Shaping a minibinder against a Streptomyces GYD domain protein

Our target is a GYD domain-containing protein from Streptomyces, possibly a single domain of it. The site combines a short helical stretch and the loop after it with a nearby aromatic patch.

Target sequence: MAETRAVGAHRPGRSGDVWGAAGSFPASRGHPLVERKGDMMPLYLSRFSYTPETWARLIGRPEDRAQAAQSYIESVGGKLHGFWYAFGTHDGYNLWEAPDNVSMAAVALAISGGGALSSFETTVLLTVDETIEALRTAERVRYRAPGA

We begin with a three-helix minibinder of 93 residues: MSKKKLTKAERKERRRLRKKAVDFQAGGVEYFAEEAANGSKESKKQYKKVKKALKVLKKNAGSDDADLMEEAGLEFFRLFGELAKLLARDAAR

Folding the sequences together gives this model.
């Protein structure tokens, strides 16, 4: 297997729910109109690191931070799919959905304003199907490289 | 506020979770053992400091004193953060 060595300044994670809270979608869809066809909510991967002070508090008084994340992600209509601590550049990772970029940004701003993290980075993920559609659309893009 | 009224069962569970958290940190220290052993003299020296601080965490993991544990944690994470910086510097060369 290909493996990369972690480099850079980082703080190790704390043991807790290593697996995170992996949710499943509800079986019933209630009465609202059918969700947008072919659309999942945008999918995000967040990478975070705690400050030393935050880690110290957590090791003194451990708590389930995946439950906390689930709560505030759900407050904007999102869904948490996974929460993992890790060794390496970042202390932990979240895989999650939110209805749109503004909802995702609201979560990121609230977290950044809380001061518990030394870093918080979020990446929009594309599914394979979305990538195939982007490739098809790229055939129509009239791009000219600089100097061409 | 909420911390001074734990039941006996809650204190036992806190100790259990704390021991798991310390074991996870021990895994993190071990994760960097090879890199530190191959690093600069400064990194090797810092790694020894981190291991010493880890022993303090392990020794106190069974304690009911959350403030003592938090203070030991702050020292450990400060030292480990410095190790990470040194290892990053070593790797950049």
């Amino acid at each position: 297997m290909a493996e990369t060595r972690a480099v850079g300044a980082h703080r190790p994670g704390r043991s807790g729910d290593v697996w995170g809270a992996a949710g499943s979608f509800p079986a019933s869809r209630g009465h609202p109109l059918v969700e947008r066809k072919g659309d999942m909510m945008p999918l995000y991967l967040s990478r975070f690191s705690y400050t030393p002070e935050t880690w110290a508090r957590l090791i003194g008084r451990p708590e389930d931070r995946a439950q906390a994340a689930q709560s505030y992600i759900e407050s904007v209509g999102g869904k948490l799919h996974g929460f993992w601590y890790a060794f390496g550049t970042h202390d932990g990772y979240n895989l999650w959905e939110a209805p749109d970029n503004v909802s995702m940004a609201a979560v990121a701003l609230a977290i950044s304003g809380g001061g518990a993290l030394s870093s918080f980075e979020t990446t929009v993920l594309l599914t394979v199907d979305e990538t195939i559609e982007a490739l098809r659309t790229a055939e129509r893009v009239r791009y000219r490289a600089p100097g061409a | 506020m909420s911390k001074k009224k734990l039941t006996k069962a809650e204190r036992k569970e806190r100790r259990r979770l704390r021991k798991k958290a310390v074991d996870f940190q021990a895994g993190g220290v071990e994760y960097f053992a090879e890199e530190a052993a191959n690093g600069s003299k400064e990194s090797k020296k810092q790694y020894k400091k981190v291991k010493k601080a880890l022993k303090v965490l392990k020794k106190n993991a069974g304690s009911d004193d959350a403030d003592l544990m938090e203070e030991a944690g702050l020292e450990f994470f400060r030292l480990f953060g410095e190790l990470a910086k040194l290892l990053a510097r070593d790797a950049a060369r």

Every structure and binding outcome we discuss is computed, and none is measured. Mutations are always in the binder, and each mutant is compared with the template, the best design so far.

Binder Gly28, in helix 1, only grazes target Phe87. Is Gly28Ser favourable or unfavourable for binding? Neither; it is predicted to be neutral. Serine rests against Phe87 and the binder shifts, but so small a contact probably adds little. We keep glycine.

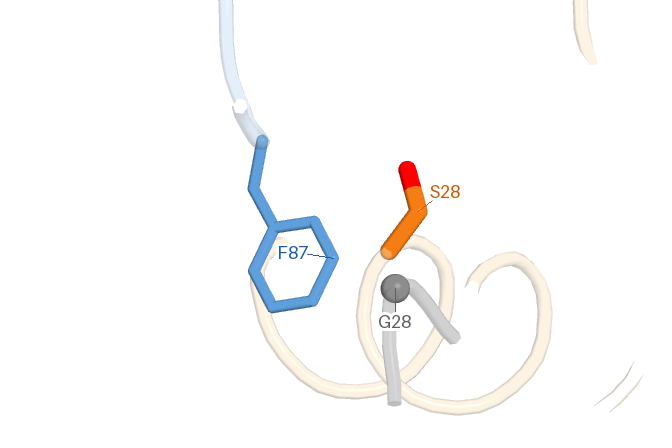
Gly28Ser beside target Phe87, with the old side chain gray, the new one orange and target residues blue. Dashes in these pictures mark polar contacts in a single prediction; the discussion ignores those that don't recur across predictions.

Binder Ala84, in helix 3, has no stable target contact. Does Ala84Met raise, lower or preserve binding? It preserves predicted binding. Methionine finds no lasting partner either, so hydrophobic length seems to offer nothing here, and the template stands.

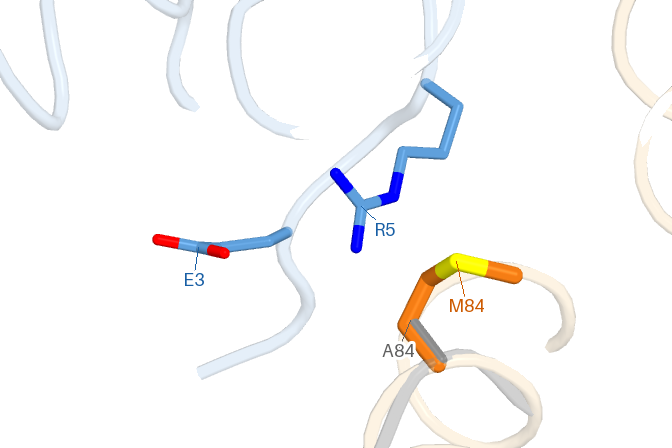
Ala84Met with target Glu3 and Arg5, the old binder overlaid on the new pose.

Binder Ala91, near the end of helix 3, also lacks a steady partner. Would you expect Ala91Lys to loosen the binder's hold? No, the modelled hold is about the same. Lysine stays out of the interface too, which likely explains the indifference. Alanine stays.

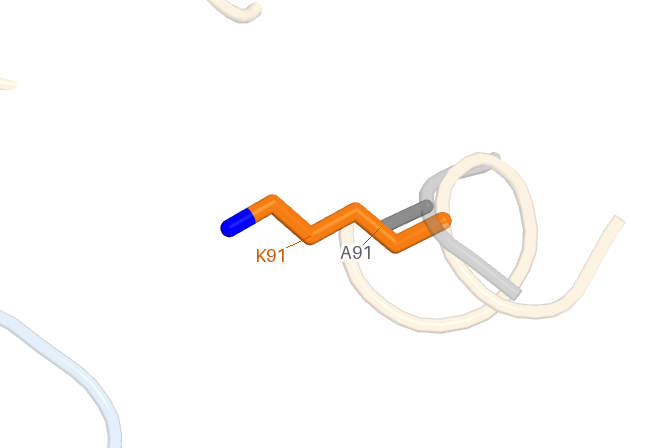
Ala91Lys, the old binder overlaid on the new pose, with no target residue near enough to draw.

Binder Phe80, in helix 3, makes no consistent contact with the target. Does Phe80Leu give better affinity than the template has? No, predicted affinity is about equal. Leucine merely brushes target Gly8, apparently too lightly to matter, and we leave it behind.

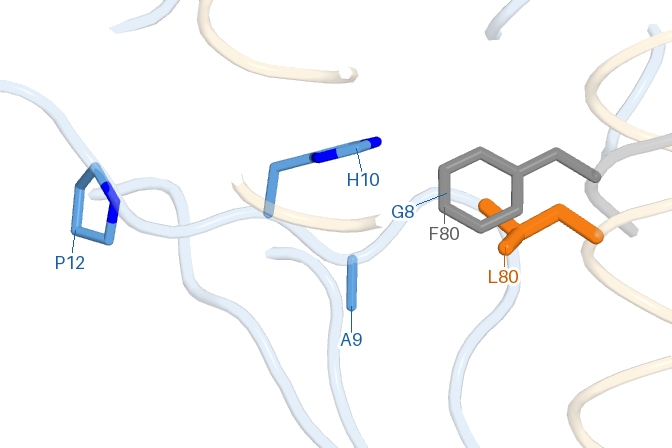
Phe80Leu with target Gly8, Ala9, His10 and Pro12.

Binder Glu70, in helix 3, lies against target Ala56 and Arg57 and forms a salt bridge with target Arg61. Is binding gained or reduced with Glu70Phe? Predicted binding is reduced. The ring meets target Glu53, Ala56 and Arg57 but cannot pair with a charge. As the binder shifts, target Arg61 also loses binder Ala66 and Asp67, and target Gly60 loses binder Met69. The new packing probably cannot repay those losses, so glutamate stays.

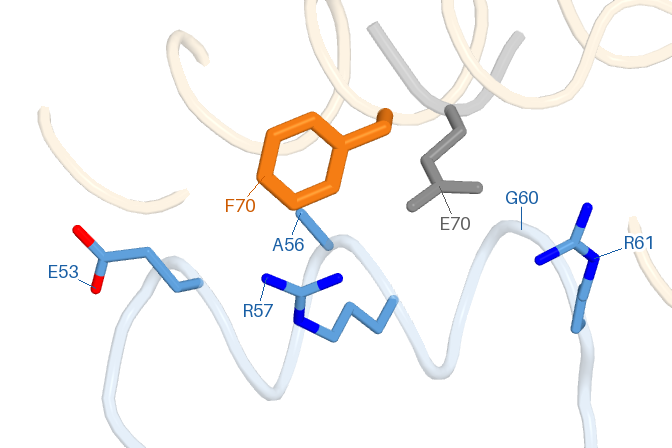
Glu70Phe with target Glu53, Ala56, Arg57, Gly60 and Arg61.

Binder Phe24, in helix 1, nestles against target Tyr85 and Phe87. Does the Phe24Gln mutant gain or lose affinity? It loses a great deal of predicted affinity, and no reliable bound arrangement emerges. A flexible polar amide is presumably a poor substitute for a ring against this aromatic patch. We retain phenylalanine.

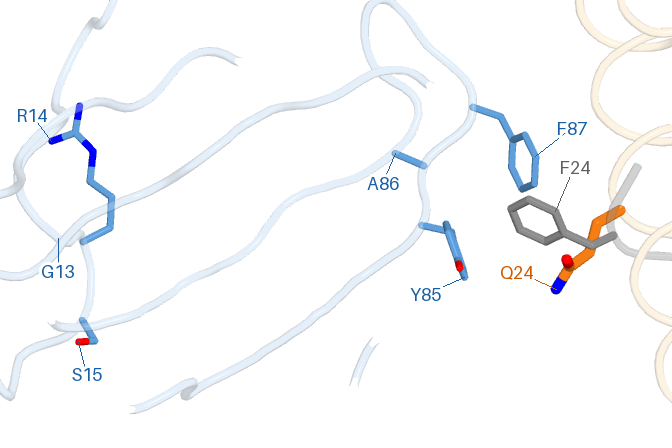
Phe24Gln with target residues including Tyr85, Ala86 and Phe87.

Binder Phe77, in helix 3, contacts target Pro52, Trp55, Ala56 and Ile59. Is Phe77Asp favourable or unfavourable? It is strongly unfavourable in the prediction, and the binder can no longer be placed with confidence. Aspartate removes the ring and offers a charge to a nonpolar surface, both probably costly. The template is unchanged.

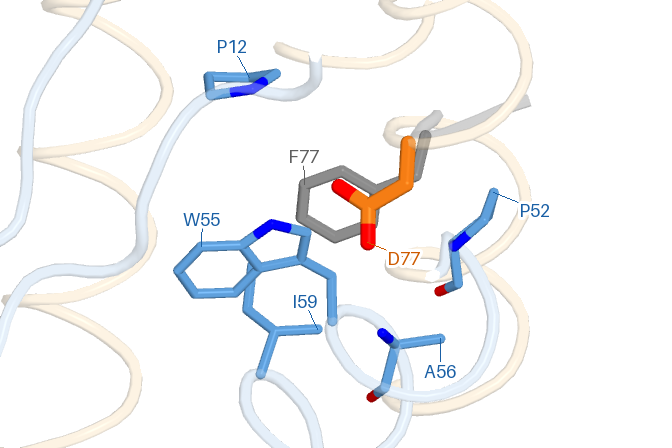
Phe77Asp overlaid on the earlier pose, with target Pro12, Pro52, Trp55, Ala56 and Ile59.

Binder Gly27, in helix 1, scarcely reaches target Phe87. Does Gly27Arg raise, lower or preserve binding? It raises predicted binding, and this mutant becomes the template. In an adjusted pose, arginine lies against Phe87. Its long chain and flat, positive tip may suit the aromatic ring, and replacing glycine may also steady the helix.

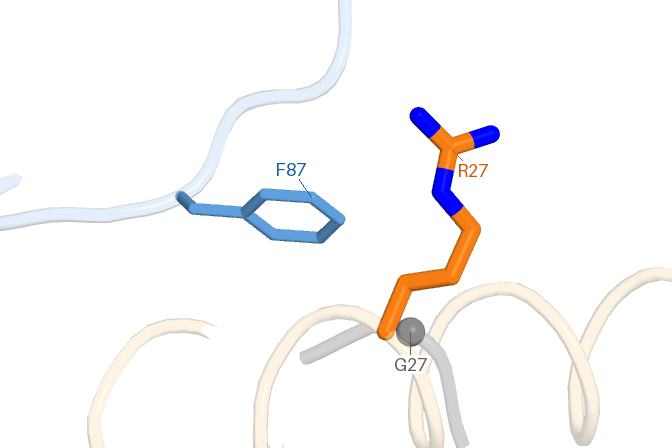
Gly27Arg beside target Phe87.

Return to binder Phe77, seated against target Pro52, Trp55, Ala56 and Ile59. Would you expect Phe77Trp to loosen the hold? Yes, the modelled hold loosens greatly, leaving no dependable pose. Tryptophan is aromatic but larger. Taken with the aspartate result, this suggests that the spot needs both nonpolar character and a close fit. Phenylalanine remains.

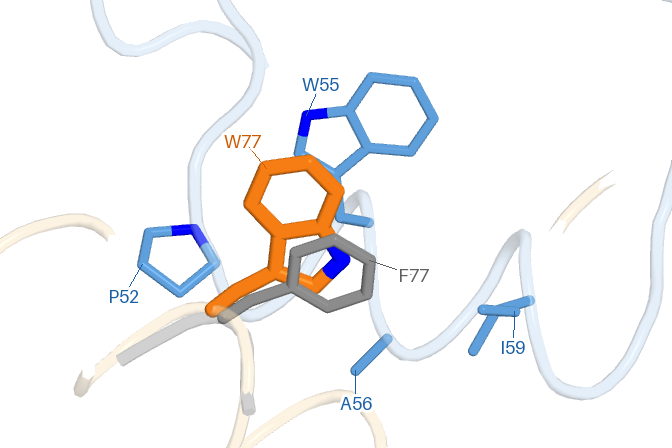
Phe77Trp overlaid on the earlier pose, with target Pro52, Trp55, Ala56 and Ile59.

Binder Glu70 pairs with target Arg61 and touches Ala56 and Arg57, while binder Leu74, a turn along, covers target Pro52, Glu53 and Ala56. Does Glu70Asp + Leu74His give better affinity than the template has? No, predicted affinity is far poorer, and the placement is uncertain. Aspartate may be too short for the salt bridge, and histidine too polar for leucine's seat, but we cannot separate their effects. Neither is kept.

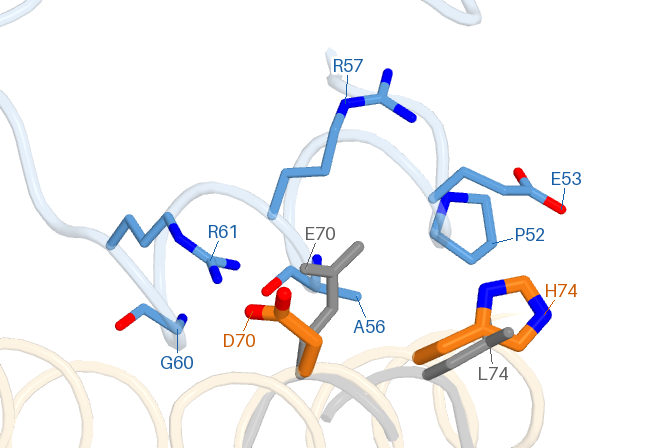
Glu70Asp + Leu74His overlaid on the earlier pose, with target residues including Pro52, Glu53, Ala56, Arg57 and Arg61.

Binder Arg27 now leans on target Phe87. Is binding gained or reduced with Arg27Val? Computed binding is reduced. Valine still touches Phe87, but the pose moves and binder Tyr31 loses that ring. Like glycine, valine lacks arginine's reach and charge and is less comfortable in a helix, any of which may matter. Arginine stays.

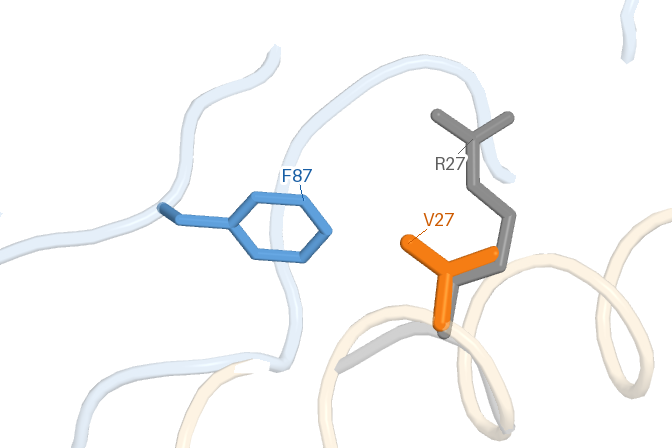
Arg27Val beside target Phe87, the old binder overlaid on the new pose.

Binder Met69, in helix 3, rests on target Ile59 and Gly60. Does the Met69Phe mutant gain or lose affinity? It loses heavily in the prediction, with no trustworthy pose to inspect. Perhaps a rigid ring cannot fit where flexible methionine does. We keep methionine.

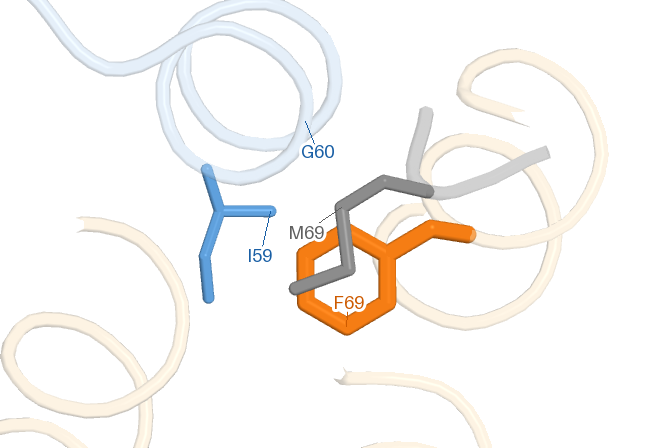
Met69Phe with target Ile59 and Gly60.

Binder Tyr31, in helix 1, contacts target Phe87, and binder Asp67, in helix 3, forms a salt bridge with target Arg61. Is Tyr31Arg + Asp67Glu favourable or unfavourable? It is predicted to be very unfavourable. The new arginine still meets Phe87 in a shifted pose, but the glutamate hardly reaches Arg61. The lost bridge is a plausible cause, though losing tyrosine's ring may also count. We discard both.

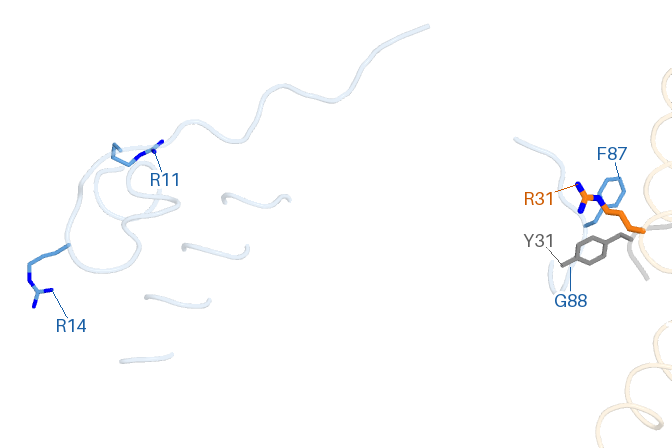
Tyr31Arg with target Arg11, Arg14, Phe87 and Gly88.

In helix 3, binder Ala66 sits against target Arg61, while binder Ala91 has no regular contact. Does Ala66Asp + Ala91Trp raise, lower or preserve binding? It lowers predicted binding sharply. The new aspartate still touches Arg61 and the tryptophan finds no partner, but the binder moves and its Asp67 loses the salt bridge. Extra negative charge may upset the arrangement around Arg61, although we cannot clear tryptophan of blame. The template stands.

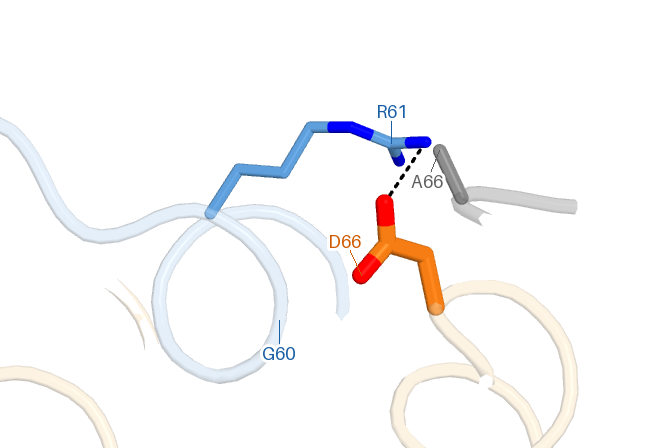
Ala66Asp with target Gly60 and Arg61.

Binder Arg18, in helix 1, hydrogen-bonds to the backbone of target Gly60 and touches target Pro62. Binder Ala84, in this template, just skims target Arg11. Would you expect Arg18Gln + Ala84Lys to loosen the hold? No, the predicted hold tightens, and both mutations join the template. The pose shifts, glutamine keeps arginine's contacts, and lysine forms a salt bridge with target Asp91. That bridge is an attractive explanation, consistent with uncharged methionine doing nothing there earlier, but neither mutation is tested alone.

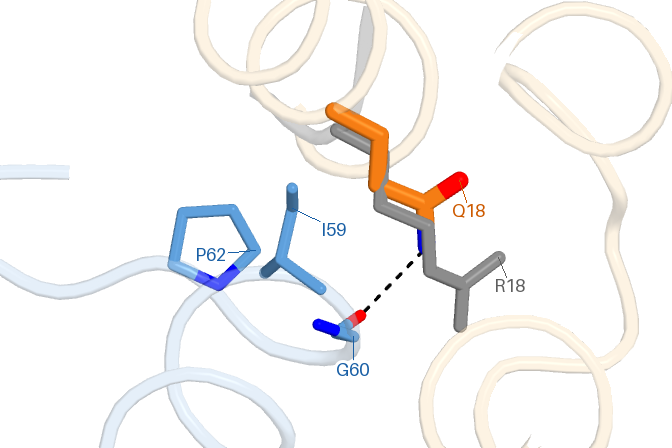
Arg18Gln with target Ile59, Gly60 and Pro62.

The best design overall therefore carries Arg18Gln + Gly27Arg + Ala84Lys. It is predicted to bind far better than the starting design, and its interface is modelled with confidence. There, binder Phe32 also meets target Gly88, and binder Arg78 meets target Pro52.

Final sequence: MSKKKLTKAERKERRRLQKKAVDFQARGVEYFAEEAANGSKESKKQYKKVKKALKVLKKNAGSDDADLMEEAGLEFFRLFGELKKLLARDAAR

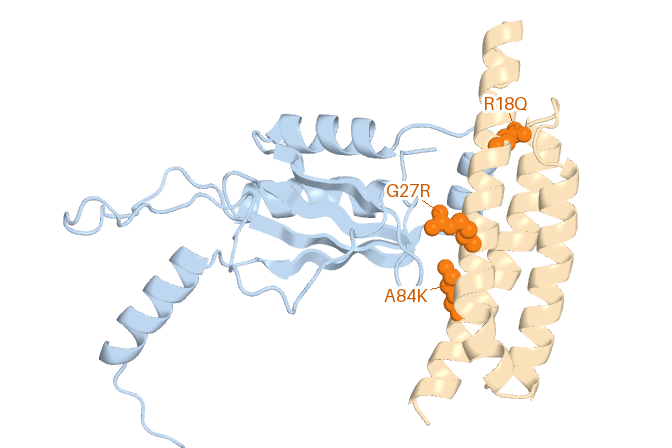
The final complex, with the target pale blue, the binder pale orange and side chains that differ from the start as orange spheres.

So what does this target want from a binder? At its Tyr85 and Phe87 patch, the predictions favour an aromatic ring at binder position 24, accompanied by a long arginine at 27 and tyrosine at 31. Against its helix, they favour closely fitting nonpolar side chains: binder Phe77, Met69 and probably Leu74. Around target Arg61, they favour the acidic binder residues Asp67 and Glu70 beside a small Ala66. They also favour, as a pair, glutamine at binder position 18 for the backbone hydrogen bond and lysine at 84 facing target Asp91.

The predictions argue against polar replacements for binder Phe24 or Phe77, bulkier rings at 69 or 77, and changes that break the salt bridges to target Arg61. Substitutions that leave a side chain without a firm partner are expected to bring little.